Review of a minibinder against a DUF302 domain-containing protein

The target is a DUF302 domain-containing protein from Bacillaceae, possibly one domain of a longer chain. The site is a charged helical face near its C-terminus, with adjoining loop and strand residues.

Target sequence: MYHYTKSTTKSEQEVIESLEKAIKENEFGLLWKFEIHKKLEEKGLPYNQNITVFEVCNPKAASNVLEIDPMVSYFLPCKIVVIADDNEVKVGFVKPSVLIGLTENDKMDELVATIEAKLVNTIDQAIK

Starting binder: SRERRRAKLFRVLERLLDRGARDPSSLDEVMNAIFYSMDNFLEDARPREREEVVRELRRLLREAGRRSGDLDRYFRENAEEIRRRLRELLQ

The binder has 91 residues. Its first helix lies against target D109 and E110, and its second runs past target T114 to V120 and reaches K95. None of these binders has been made or assayed, so all structures and binding effects are predictions. Each variant is built on the best design so far, called the reference. Edited positions are the binder's, and their contact partners are the target's.

1. The edit is N to D at position 40, where the second helix hydrogen-bonds to target K95. The predicted effect is positive, and this variant becomes the reference. D40 forms a salt bridge with K95, which probably outweighs the cost of sitting near the like-charged E116.

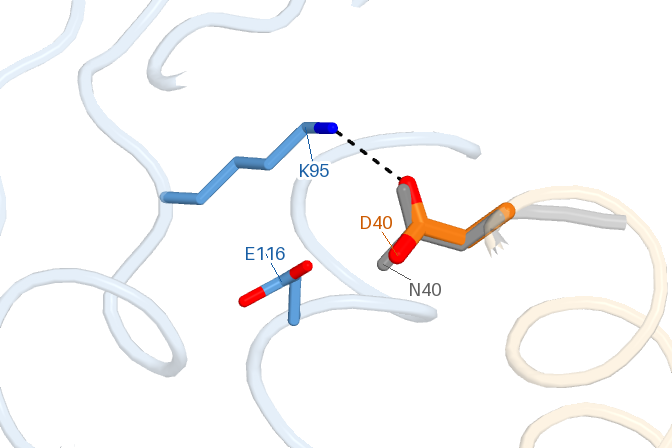
N to D at position 40 beside target K95 and E116, with the old side chain gray, the new one orange and target residues blue. Here and below, any dashes link polar atoms that lie close in one sampled model; only those that persist from model to model count as bonds in the text.

2. Y to M at position 36 replaces a ring that hydrogen-bonds to E116 and rests against E116, A117 and V120. Predicted affinity decreases sharply, and the reference stays. No reliable binding pose emerges. A flexible methionine offers neither a broad face nor a hydrogen-bond donor, and this patch may need both.

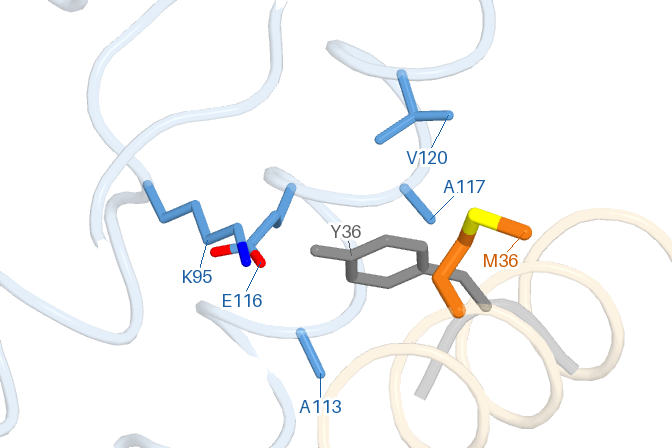
Y to M at position 36, with target K95, E116, A117 and V120.

3. This variant combines V to K at position 12, L to K at 16, A to Y at 33 and Y to N at 36. V12 touches D109 and E110, L16 touches E110, A33 meets A113 and T114, and Y36 covers E116, A117 and V120. It scores far below the reference and has no dependable pose. Much of the nonpolar contact surface changes at once, so no single cause can be assigned.

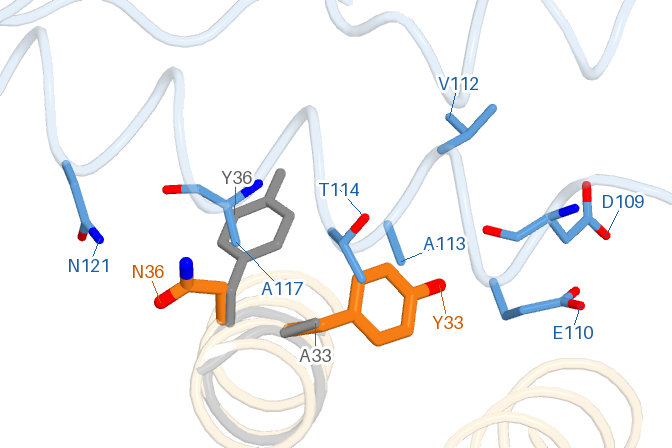
Y to N at position 36 and A to Y at 33, laid onto the reference pose near target A113, T114 and A117.

4. The edits are K to R at position 8, R to F at 15, E to D at 29 and D to Y at 40. The old residues form salt bridges with D109, E110, K118 and K95, respectively. A much weaker binder is expected, with no clear placement on the target. Disturbing charge pairs along both helices is a plausible cause.

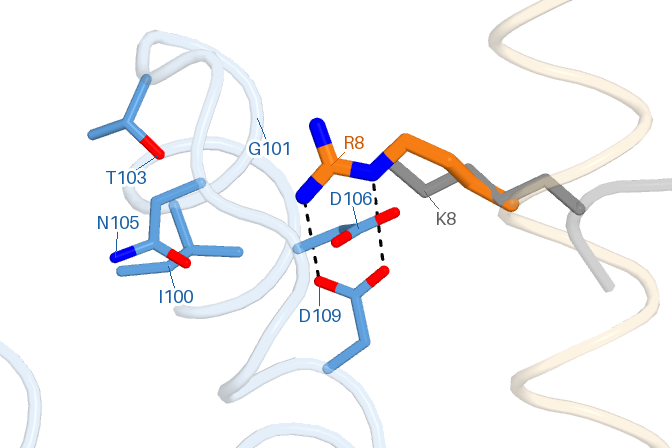
K to R at position 8, with target N105, D106 and D109.

5. Here the edits are V to H at position 12, R to N at 15, L to N at 16 and N to E at 32. The first three residues gather around E110, R15 also hydrogen-bonds to the backbone of D106 and K107, and N32 only grazes A117 and N121. The predicted effect is strongly negative, and the pose is uncertain. Polar replacements may strip the first helix of its packing, though the edits cannot be separated.

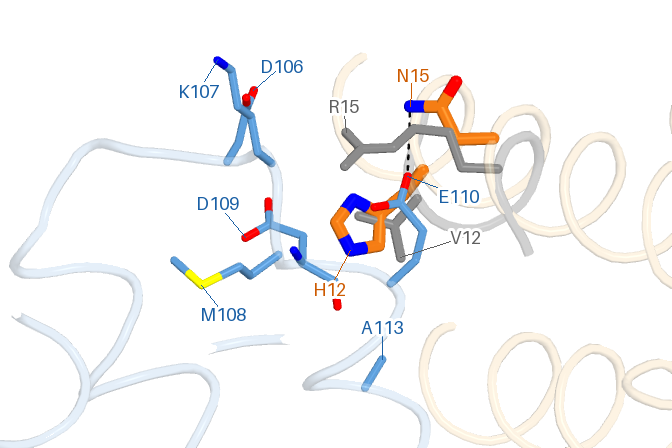
V to H at position 12 and R to N at 15, with target D106, K107, D109 and E110.

6. K to E at position 8 reverses the charge of the residue paired with D109. The variant scores below the reference. E8 finds no lasting partner, and binder R15 loses its bridge to E110. An acid seems poorly suited to this already acidic end of the site.

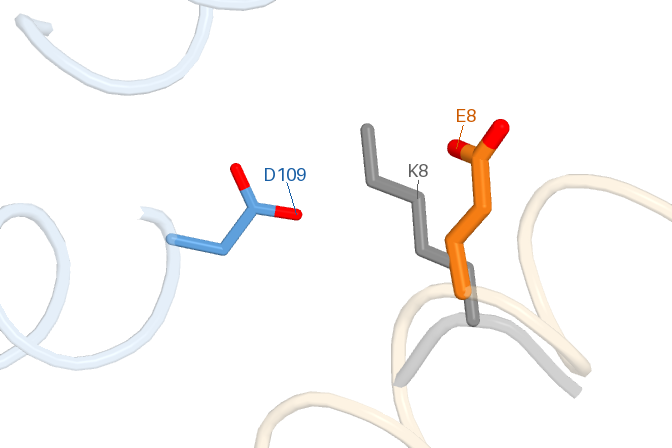
K to E at position 8, with target D109.

7. G to P at position 69 alters a fourth-helix residue with no persistent target contact. Predicted affinity is essentially unchanged, and the edit is not kept. P69 is also out of contact, which probably explains the neutral result.

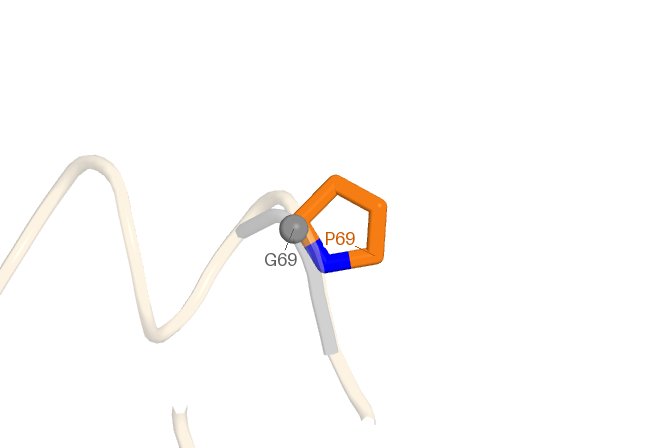
G to P at position 69, with no target residue close enough to draw.

8. K to R at position 8 keeps the positive charge that pairs with D109. The variant is expected to be a weaker binder. R8 still bridges to D109, but binder R15 shifts its salt bridge from E110 to D106, and V12 loses touch with E110. The bulkier arginine may unsettle its neighbors, suggesting that shape matters as well as charge.

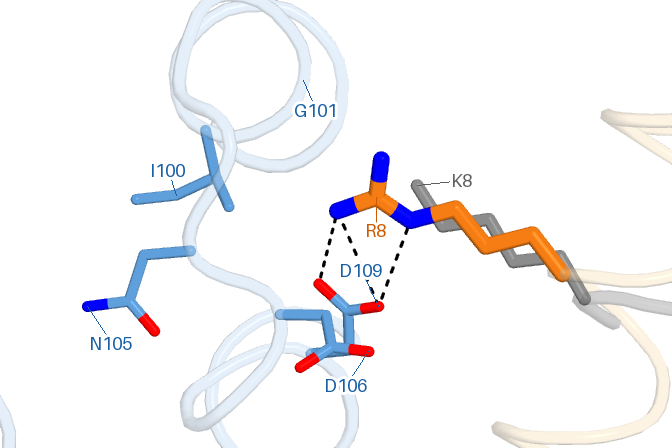
K to R at position 8, with target D109 and nearby I100, N105 and D106.

9. L to R at position 16 replaces a leucine lying against E110. Predicted affinity decreases steeply, and no trustworthy pose is found. Arginine could in principle pair with the glutamate, but the position appears to need leucine's nonpolar shape.

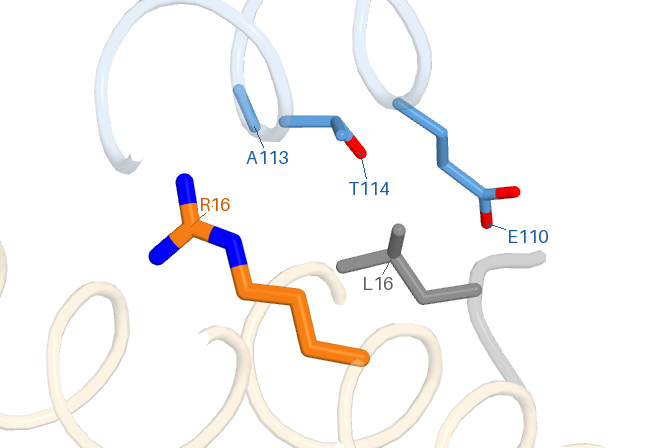
L to R at position 16, with target E110, A113 and T114.

10. The edits are R to K at position 15, L to V at 16, E to D at 29 and N to Q at 32. R15 and L16 contact E110, E29 lies against T114 and pairs with K118, and N32 brushes A117 and N121. The predicted effect is negative. K15 bridges to D106, K15 and V16 still touch E110, and Q32 reaches A117. D29 keeps the K118 bridge but leaves T114 and sits near the target's like-charged E27. Binder V12 and A33 lose E110 and T114, respectively, so these conservative edits together seem to loosen the fit.

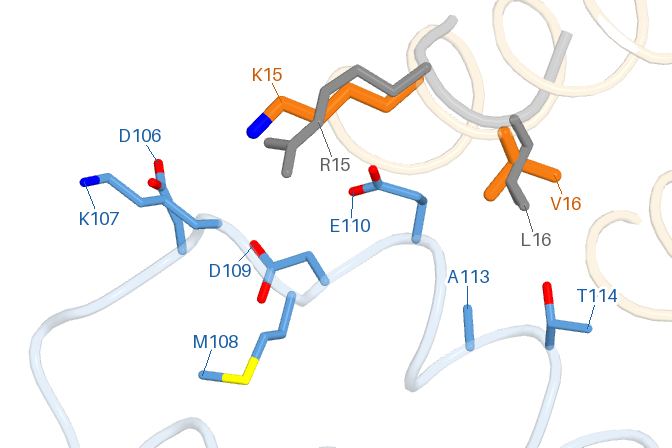
R to K at position 15 and L to V at 16, with target D106, E110, A113 and T114.

11. This variant carries R to E at position 15, N to D at 32, Y to W at 36 and R to S at 46. R15 bridges to E110, N32 skims A117 and N121, Y36 sits on E116, A117 and V120, and loop residue R46 has no regular partner. It scores above the reference and replaces it, with all four edits carried forward. W36 keeps the tyrosine's contacts, including the E116 hydrogen bond, and extends to target Y4 and K95. E15 touches E110 while binder R19 takes over the salt bridge. D32 remains marginal and S46 out of contact. The larger ring is a plausible contributor, but its effect is not isolated.

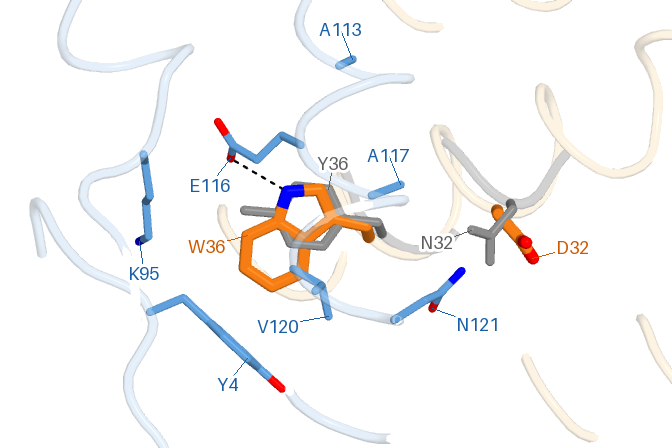
Y to W at position 36 and N to D at 32, with target Y4, K95, E116, A117, V120 and N121.

12. The edits are V to L at position 12, E to P at 15, W to F at 36 and E to K at 43. V12 touches D109, E15 touches E110, W36 spans target Y4 to V120, and E43 lightly meets target M1 and K95. The variant is expected to bind far more weakly and has no settled pose. Proline may distort the first helix, phenylalanine cannot donate a hydrogen bond to E116, and K43 may repel K95.

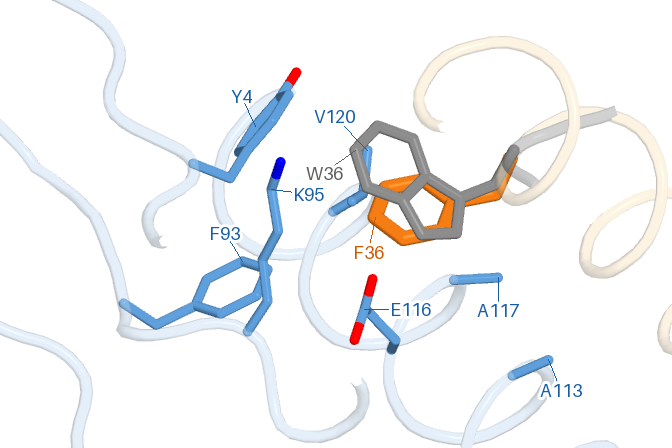
W to F at position 36, laid onto the reference pose with target Y4, K95, E116, A117 and V120.

13. A to V at position 33 enlarges a residue seated against A113 and T114. The predicted effect is strongly negative. V33 keeps those contacts and adds A117, and binder K8 gains packing against D109. However, binder E29 loses its hydrogen bond to T114 and its packing against T114 and K118. The branched side chain probably wedges the helices apart.

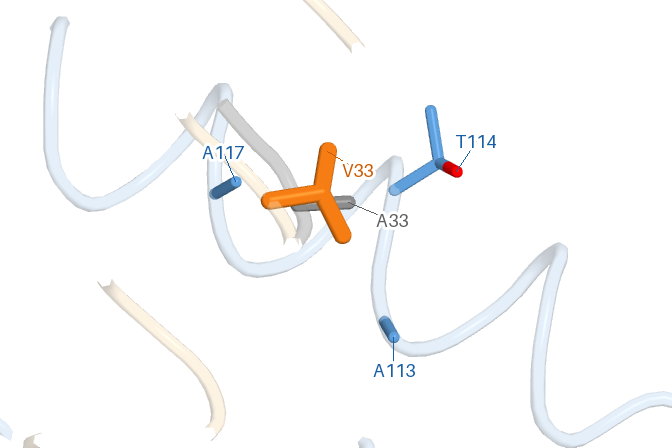
A to V at position 33, with target A113, T114 and A117.

14. R to E at position 62 reverses a charge on the third helix, where the arginine makes no sustained target contact. Predicted affinity increases, and the variant becomes the reference. E62 is likewise out of contact, and binder E29 loses its hydrogen bond to T114, so the contacts do not explain the gain.

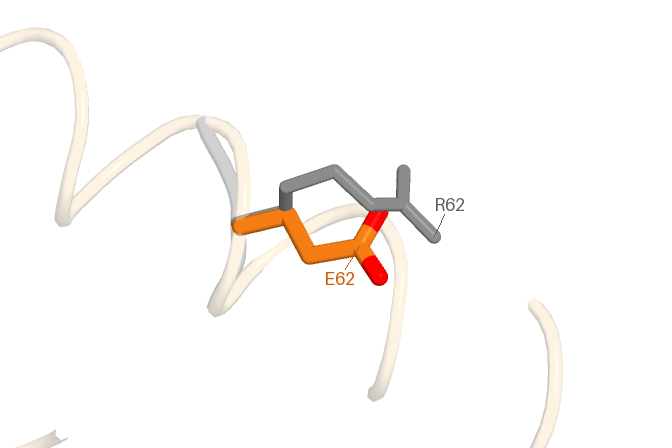
R to E at position 62, with no target residue near enough to show.

15. The edits are E to D at position 15, L to I at 16, E to K at 29 and D to K at 40. E15 and L16 touch E110, while E29 and D40 pair with K118 and K95. The variant scores well below the reference and cannot be placed reliably. Setting lysines opposite both target lysines probably turns attraction into repulsion.

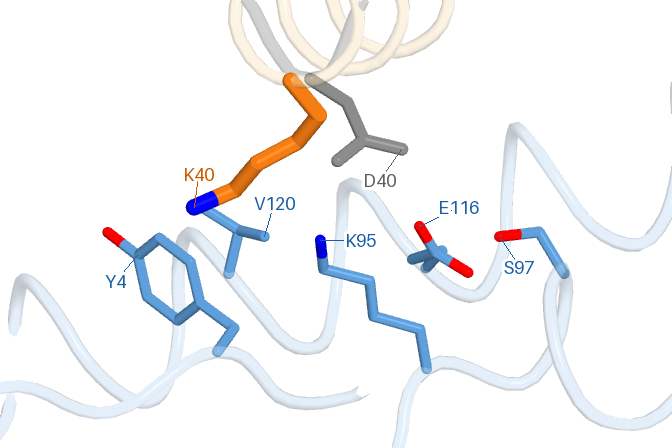
D to K at position 40, laid onto the reference pose with target Y4, K95 and E116.

16. This variant has V to Y at position 12, E to D at 15, D to S at 32 and E to D at 43. V12 meets D109, E15 meets E110, D32 grazes A117 and N121, and E43 bridges to K95. Predicted affinity decreases greatly, with no convincing pose. Tyrosine may crowd the target helix and D43 may fall short of K95, but neither is tested alone.

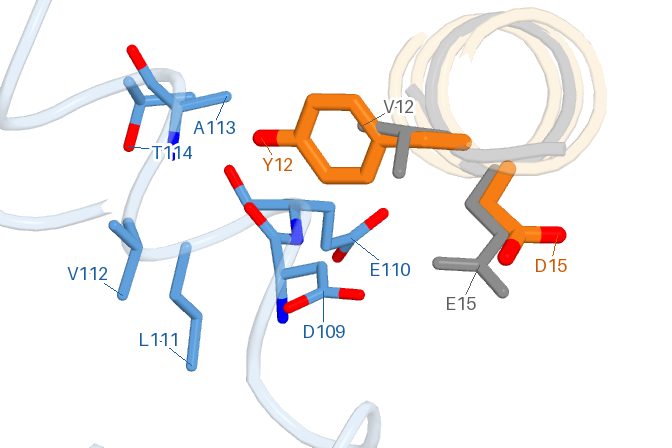
V to Y at position 12 and E to D at 15, laid onto the reference pose near target D109, E110 and A113.

17. The edits are E to D at position 15, L to A at 16, E to A at 29 and D to R at 40. The first two old residues rest against E110, and the others pair with K118 and K95. A far weaker binder is expected, and its pose is unresolved. Reduced packing and the removal of both acidic partners could each contribute.

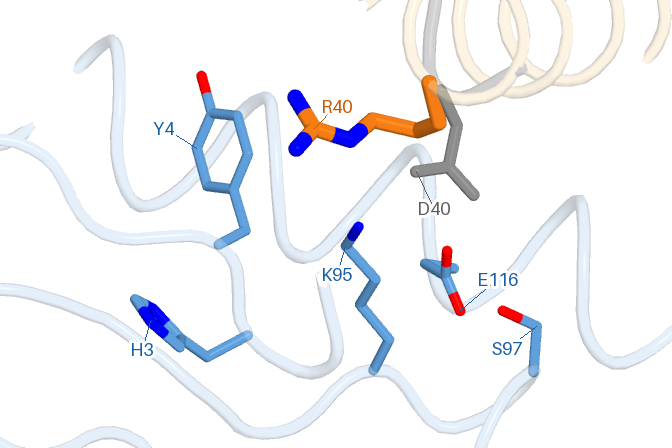
D to R at position 40, laid onto the reference pose with target Y4, K95, S97 and E116.

18. L to I at position 16 changes the branching of the side chain against E110. The variant scores below the reference. I16 still touches E110, but binder A33 loses contact with A113. Branching nearer the backbone may shift how both helices sit.

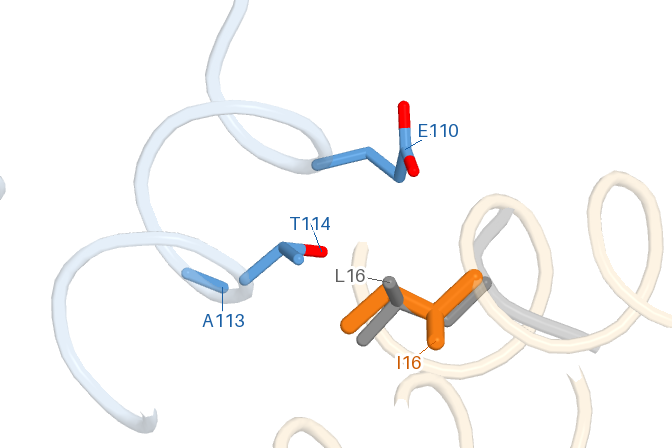
L to I at position 16, with target E110, A113 and T114.

19. D to G at position 40 removes a side chain that lies against K95 and pairs with it, close to E116. The predicted effect is large and negative. G40 holds no contact with the target. The lost salt bridge is the likely cause, perhaps compounded by glycine's tendency to loosen helices.

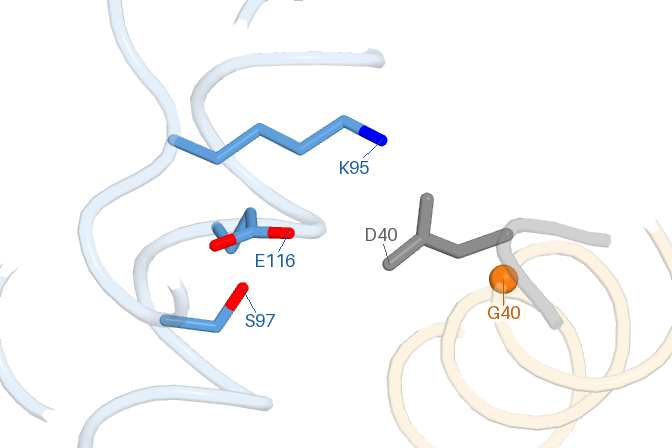
D to G at position 40, with target K95, S97 and E116.

The best design overall is variant 14, which scores far above the start and has a confidently predicted interface. It carries R to E at position 15, N to D at 32, Y to W at 36, N to D at 40, R to S at 46 and R to E at 62.

Final binder: SRERRRAKLFRVLEELLDRGARDPSSLDEVMDAIFWSMDDFLEDASPREREEVVRELRRLLEEAGRRSGDLDRYFRENAEEIRRRLRELLQ

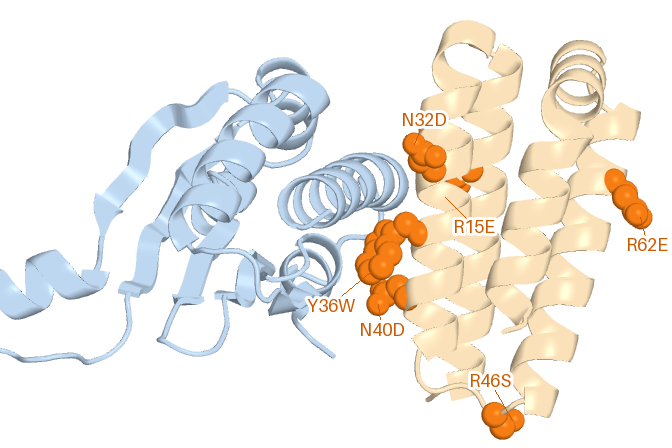
The final complex, with the target pale blue, the binder pale orange and side chains that differ from the start as orange spheres.

The predictions favor a binder that matches the charges at both ends of the site and fits closely between them. On the first helix, K8 and R19 pair with target D109 and E110, while V12, E15 and L16 lie against those acids. Lysine is preferred to arginine or glutamate at position 8, and leucine to isoleucine or arginine at 16. On the second helix, the predictions favor acids facing the target's lysines: E29 for K118, and D40 and E43 for K95, with the evidence clearest at 40. Position 33 suits a small alanine against target A113 and T114. Position 36 suits a large aromatic ring that covers target A117 and V120 and hydrogen-bonds to E116, as tryptophan does. The predictions argue against added bulk at 33, loss of the ring at 36 and glycine at 40 and, from combined edits only, against positive charge opposite K95 or K118.